# Designing a minibinder against a toxin from Gammaproteobacteria

Target sequence: MTLQIHKQALAEQDLLDIWLYSYQQWGEAQADHYLDELNTAMQGLIDYPLAYRERLEFSPPVRICHHARHLIVYVVAERYLHIVRVLHESMDIEVLLSD

Starting binder: SLEELEELFEQFEELYAQRGSGDVEVFREALAPLFRAFKLVLQYTDEFEEDYEDLFSFILENRKDFVKVQDAAREFFIKVVEVFSEEEEERLLQ

Here is the predicted structure of the unmutated complex.
């Protein structure tokens, strides 16, 4: 039984902003490459969906995978792995996720 | 508030007029009002969440065609403003 990735709207917005920022800073090729790396990391979570502990300090609780310069924030529910956010490692995640 | 949403739409429209420049910085700035409008709308309802997911998925798939993305975003933005305008009219009639 295989989980399916579902990206929430805010996570898709985060990925687009990452691609745009990367494009602006380093050009289209690097932006494409980094976005591919993030997509691969998210897809890889299907193999180990429960490997990262639930962070109970958040409501609802989330799991966080650190990949390169970003945190992949996700939850597992039923047959889905829901990508909630993709946040830069320097961001204050407690502020951003409390909304 | 509807006033904030309308202000964001006017900002979007101003930047939309510059579509076709091919400049990624202009493109990124042009999408910023949409991002803020989505976060604002989420404070009041989740009614548009699936529609936003569809829009952002489309944007990610077509991200290199700046004009196509801005056209889709504009159509969606207009729809959101119309729904919120109807809700404000109902509030004022009470």
């Amino acid at each position: 039984m295989t989980l399916q990735i579902h990206k929430q709207a805010l996570a898709e917005q985060d990925l687009l902003d990452i691609w745009l920022y990367s494009y602006q800073q380093w050009g289209e090729a690097q932006a494409d490459h980094y976005l591919d790396e993030l997509n691969t990391a998210m897809q890889g979570l299907i193999d180990y969906p429960l490997a990262y502990r639930e962070r109970l300090e958040f409501s609802p609780p989330v799991r966080i995978c650190h990949h390169a310069r970003h945190l992949i924030v996700y939850v597992v529910a039923e047959r889905y792995l829901h990508i909630v956010r993709v946040l830069h490692e320097s961001m204050d995640i407690e502020v951003l996720l409390s909304d | 508030s509807l006033e904030e949403l309308e202000e964001l739409f006017e900002q979007f429209e101003e930047l939309y007029a510059q579509r076709g420049s091919g400049d990624v910085e202009v493109f990124r700035e042009a999408l910023a009002p949409l991002f803020r409008a989505f976060k604002l709308v989420l404070q009041y309802t989740d009614e548009f969440e699936e529609d936003y997911e569809d829009l952002f998925s489309f944007i990610l798939e077509n991200r290199k065609d700046f004009v196509k993305v801005q056209d889709a975003a504009r159509e969606f933005f207009i729809k959101v403003v119309e729904v919120f305008s109807e809700e404000e009219e109902e509030r004022l009639l009470q």

All structures here, and all verdicts on whether a replacement strengthens, weakens or preserves binding, are computed rather than measured.

## E49D

What happens when binder Glu49, which only grazes target Ala9, is shortened to aspartate?

The mutant ranks about the same, so the starting design remains the incumbent. Asp49 also grazes Ala9, and the length of this peripheral acid probably matters little.

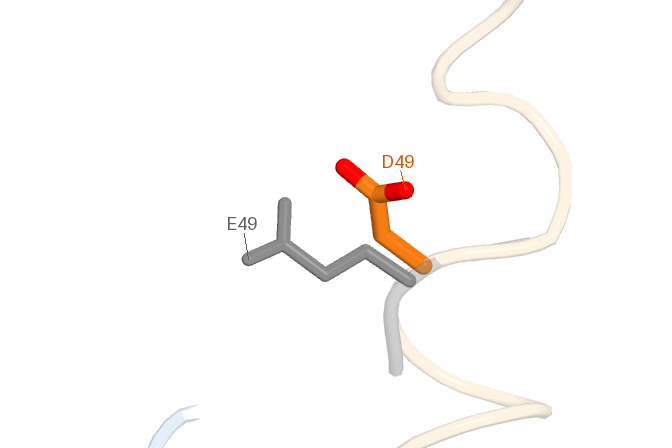
E49D, with the old side chain gray and the new one orange; target residues, otherwise blue, are too distant to appear. Dashes in these pictures mark polar contacts in a single prediction; the discussion ignores those that don't recur across predictions.

## V24I, E53A and F56I

Binder Val24 rests on target Tyr23 and Gln24. Glu53 hydrogen-bonds to target His6 and touches Gln8 and Ala9, while Phe56 lies against target Glu12 and Gln13. How do two isoleucines and an alanine compare?

This mutant ranks better and becomes the incumbent. Ile24 and Ile56 keep their predecessors' partners, while Ala53 only brushes the target. Binder Tyr52 and Ser57 gain hydrogen bonds to target Gln13 and Glu12, respectively, although packing on Ala9 and Leu10 is lost. A smaller residue at 56 may let its neighbors approach, but the three effects are not separated here.

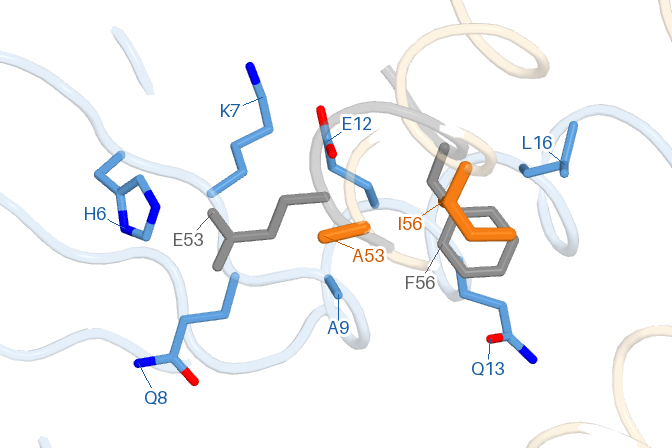
F56I and E53A, with target His6, Gln8, Ala9, Glu12, Gln13 and Leu16.

## F66K

Binder Phe66 has no lasting contact with the target. Does a lysine there matter?

It is expected to help, and Lys66 joins the incumbent. The lysine makes no stable contact either, but binder Ile24 gains target Trp19 and Leu20, and binder Phe35 also reaches Leu20. Some contacts disappear, including Ser57's hydrogen bond. The benefit seems indirect, and the contacts leave its cause unclear.

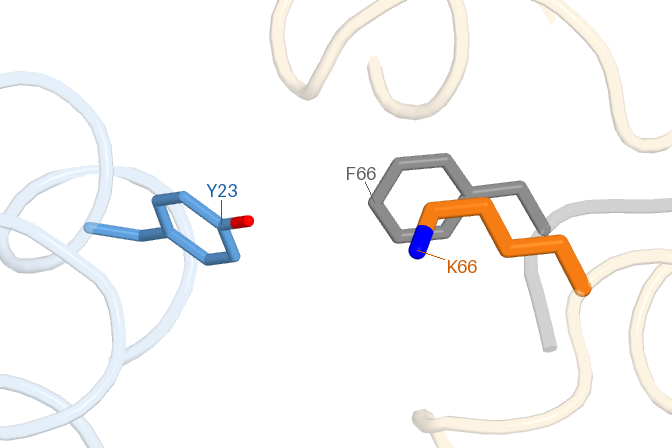
F66K, with target Tyr23.

## I24A, E25M and L42F

Binder Ile24 nestles against target Trp19, Leu20, Tyr23 and Gln24. Its neighbor Glu25 hydrogen-bonds to that glutamine, and Leu42 has no regular partner. What do alanine, methionine and phenylalanine do in their places?

Together they rank far worse. None of the new side chains holds a target contact, and binder Phe35 loses target Gln13 and Leu20. The lost packing at 24 and hydrogen bond at 25 are both plausible causes.

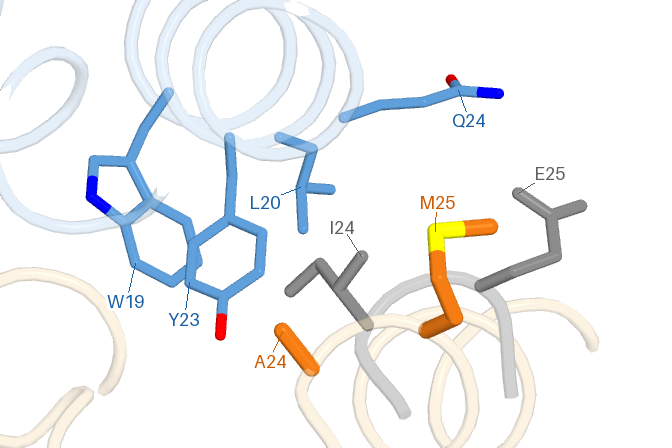
I24A and E25M, with target Trp19, Leu20, Tyr23 and Gln24.

## I56F

Binder Ile56 sits against target Glu12 and Leu16. What if it reverts to phenylalanine?

By the score, the mutant is far inferior. Phe56 keeps both partners and adds target Gln13, but binder Tyr52 and Glu25 lose their hydrogen bonds. The ring may crowd Tyr52 away from Gln13, and the result suggests that F56I contributed to the earlier gain.

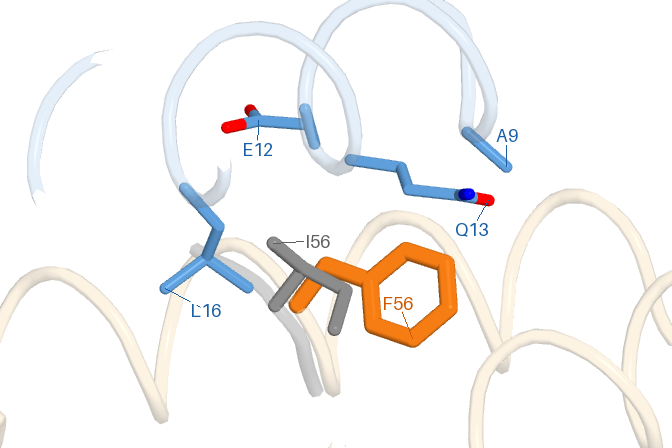
I56F, with target Ala9, Glu12, Gln13 and Leu16.

## F38W

How does tryptophan fare in place of binder Phe38, which touches target Ala9?

The replacement is expected to hurt. Trp38 merely skims Ala9 and Gln13. Binder Phe35 and Ile59 lose target Leu16, though binder Leu31 picks it up. The larger ring perhaps changes how the helices settle.

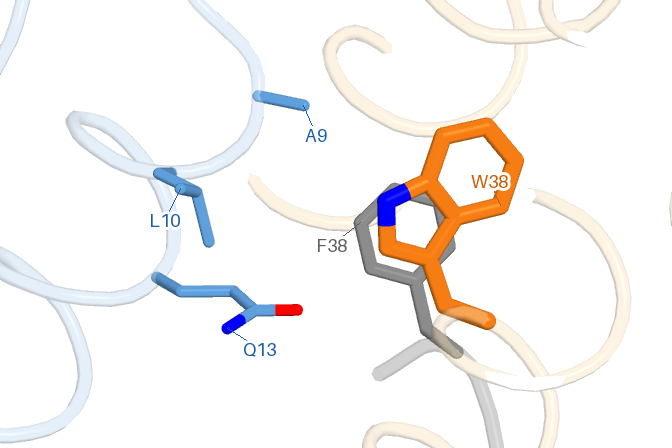
F38W, with target Ala9, Leu10 and Gln13.

## E50P

Binder Glu50, in helix 3, hydrogen-bonds to target His6. What does proline do here?

It ranks far worse. Pro50 has no steady partner, and binder Phe38 leaves target Ala9. Proline cannot replace the side-chain hydrogen bond, and its lack of a backbone NH may also disturb the helix.

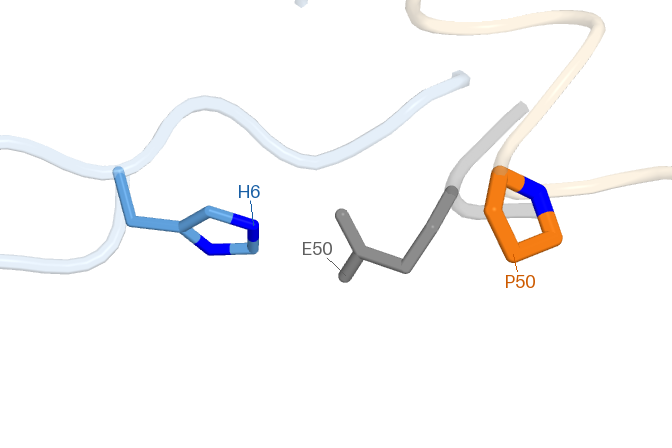
E50P, with target His6.

## E25V

What follows when binder Glu25, hydrogen-bonded to target Gln24, becomes valine?

A large drop in rank follows. Val25 scarcely reaches Gln24, and its nonpolar side chain cannot accept a hydrogen bond. That loss is a likely cause, possibly compounded by valine's weaker preference for helices.

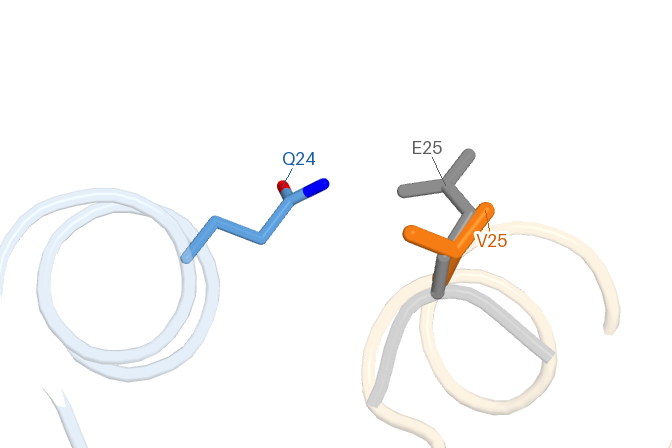
E25V, with target Gln24.

## L42F

Binder Leu42 makes no consistent target contact. What does phenylalanine do there on its own?

The ranking is essentially unchanged, and the incumbent keeps leucine. Phe42 reaches target Leu10, apparently an edge contact of little value. This points to positions 24 and 25 as the trouble in the earlier triple mutant containing L42F.

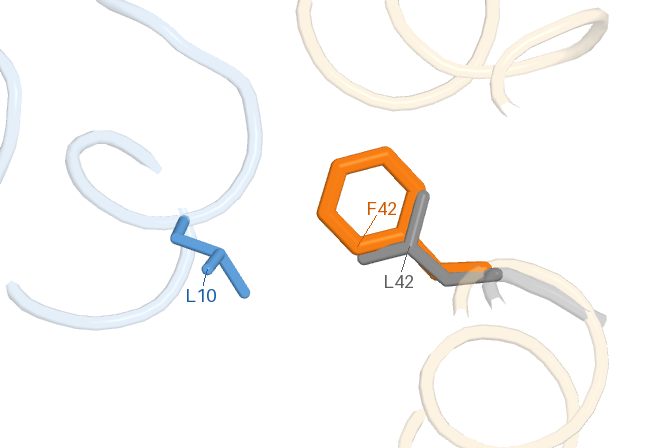
L42F, with target Leu10.

## E49K, L60E and R63D

Binder Glu49 grazes target Ala9, and Leu60 lies against target Leu15 and Leu16. Arg63 rests on target Trp19 and forms a salt bridge with Asp32. What comes of reversing two charges and adding another?

The combination is expected to hurt badly, and no reliable bound arrangement emerges. Glu60 would put a charge against two leucines, and Asp63 would face the like-charged Asp32. Either could be responsible, and Lys49 is not ruled out.

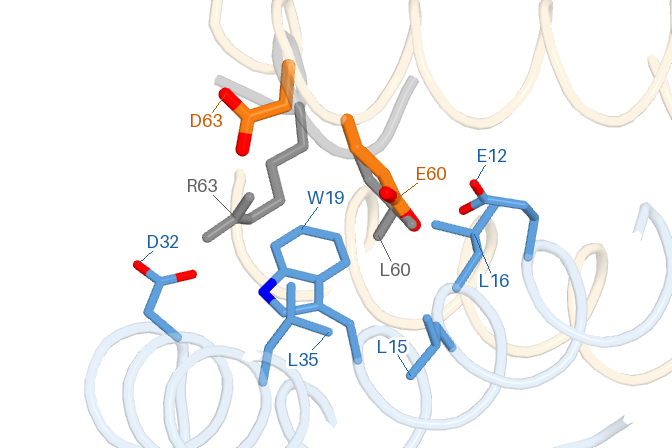
L60E and R63D laid onto the incumbent's pose, with target Leu15, Leu16, Trp19 and Asp32.

## F35L

Binder Phe35 spans target Gln13, Leu16 and Leu20. How does the smaller leucine compare?

The two rank about level, so Phe35 stays. Leu35 retains only Gln13, which suggests that the ring's full reach is dispensable when a sizable hydrophobic side chain remains.

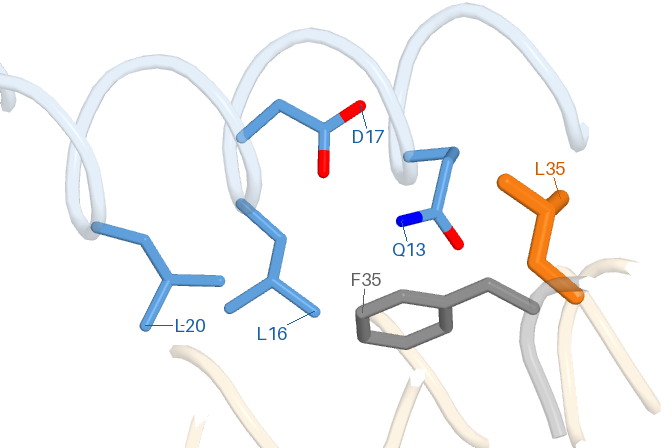
F35L, with target Gln13, Leu16, Asp17 and Leu20.

## I24A, E29R and I56F

Binder Ile24 covers target Trp19, Leu20, Tyr23 and Gln24, while Ile56 meets target Glu12 and Leu16. Binder Glu29 has no steady partner. What if all three change?

The mutant is far inferior by the score. Ala24 keeps only Tyr23 and Gln24, Arg29 finds no partner, and Phe56 trades Leu16 for Gln13. Binder Glu25 and Tyr52 again lose their hydrogen bonds. I56F alone could account for the decline, so the cost of Ala24 remains uncertain.

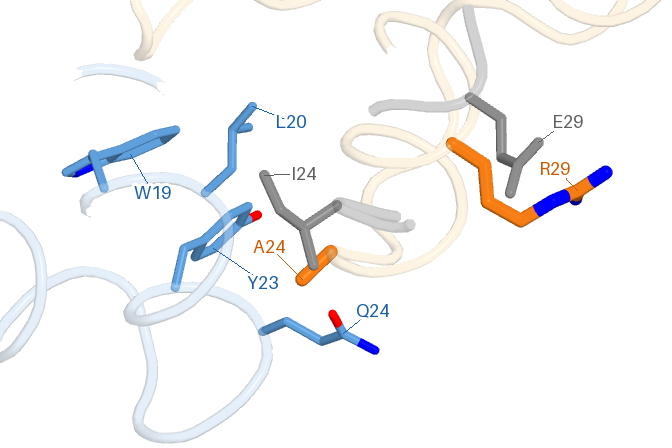
I24A and E29R, with target Trp19, Leu20, Tyr23 and Gln24.

## F35A, L42P and Y52F

Binder Phe35 touches target Gln13, Leu16 and Leu20. Binder Tyr52 hydrogen-bonds to Gln13, and Leu42 lacks a stable contact. How does the design respond to these three replacements?

It ranks far worse, and none of the new residues engages the target. Alanine removes hydrophobic bulk, phenylalanine lacks tyrosine's hydroxyl, and proline may distort helix 2. Any of these could contribute.

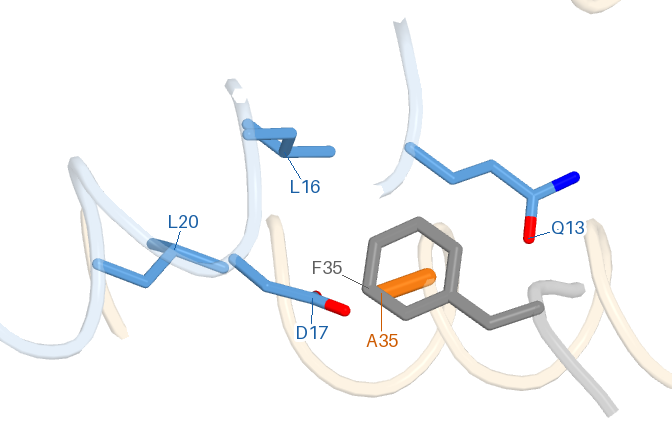
F35A, with target Gln13, Leu16, Asp17 and Leu20.

## I24A, I56L and I59E

Binder Ile24 covers the patch around target Leu20 and Tyr23. Ile56 and Ile59 share target Leu16, with Ile56 also touching Glu12. What happens when all three isoleucines are replaced?

The change is expected to hurt greatly, and the binder cannot be placed with confidence. Glu59's charge beside nonpolar Leu16 is a reasonable suspect, though altered packing at 24 and 56 may share the blame.

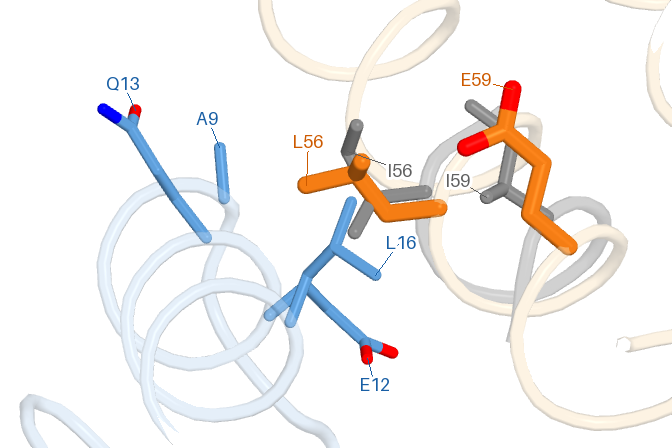
I56L and I59E, with target Ala9, Glu12, Gln13 and Leu16.

## L60M

Binder Leu60 presses against target Leu15 and Leu16. How does methionine, also hydrophobic, compare?

Methionine ranks far worse. It keeps Leu16 but exchanges Leu15 for target Leu35, while binder Ile59 loses Leu16 and Glu25 loses its hydrogen bond. The site appears to favor leucine's branched shape as well as its nonpolar character.

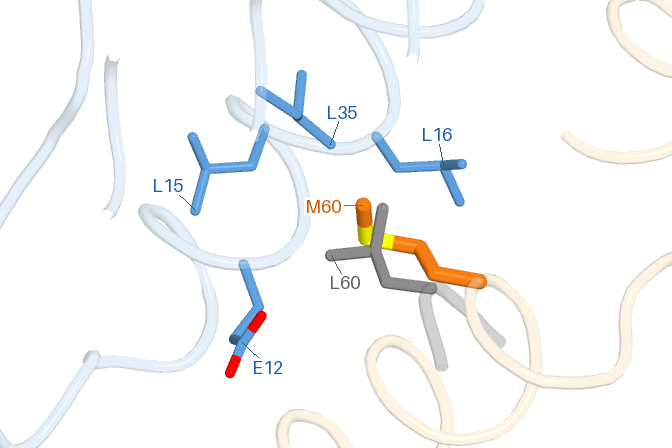
L60M, with target Glu12, Leu15, Leu16 and Leu35.

## R28A

Binder Arg28 lies against target Leu20. What if it is trimmed to alanine?

By the score, the result is far inferior. The binder shifts, bringing Ala28 onto target Tyr23 and Gln24. Binder Lys39 gains a salt bridge to target Asp17, but Ile24 loses target Trp19 and Leu20, and Glu25's hydrogen bond breaks. Arginine's long side chain may hold helix 2 in register.

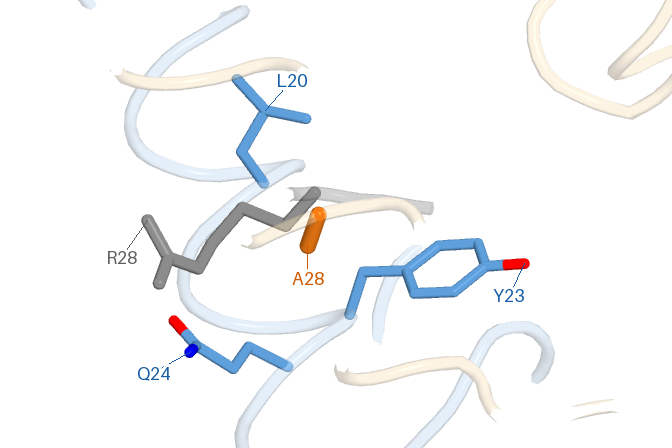
R28A, with the old binder laid onto the new pose beside target Leu20, Tyr23 and Gln24.

## The design with V24I, E53A, F56I and F66K

The best design carries these four replacements, ranks far better than the start and has a confidently predicted interface.

Final sequence: SLEELEELFEQFEELYAQRGSGDIEVFREALAPLFRAFKLVLQYTDEFEEDYADLISFILENRKDKVKVQDAAREFFIKVVEVFSEEEEERLLQ

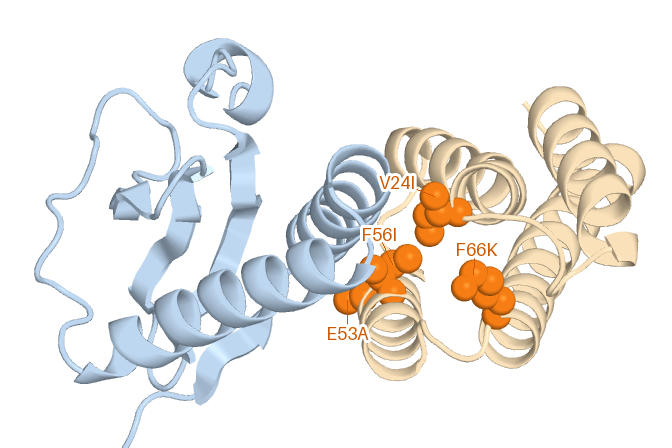
The final complex, with the target pale blue, the binder pale orange and the changed side chains as orange spheres.

## What this target wants from a binder

The predictions favor closely fitted nonpolar packing along target Leu15, Leu16, Trp19 and Leu20. On the binder, that means isoleucine at 56, leucine at 60, arginine's long chain at 28, and phenylalanine or leucine at 35. Ile24 and Ile59 also appear useful, though they change only in combinations.

Around this core, the favored design pairs binder Glu25, Glu50 and Tyr52 with target Gln24, His6 and Gln13, respectively. Binder Arg63 and Lys64 bring positive charge to the acidic patch of target Glu28 and Asp32. Lysine is preferred to phenylalanine at 66, while positions 42 and 49 tolerate conservative replacements.

The predictions argue against bulkier rings at 38 and 56, methionine at 60, proline at 50, valine at 25 and alanine at 28. Acidic side chains facing the target's leucines or Asp32 are probably best avoided too.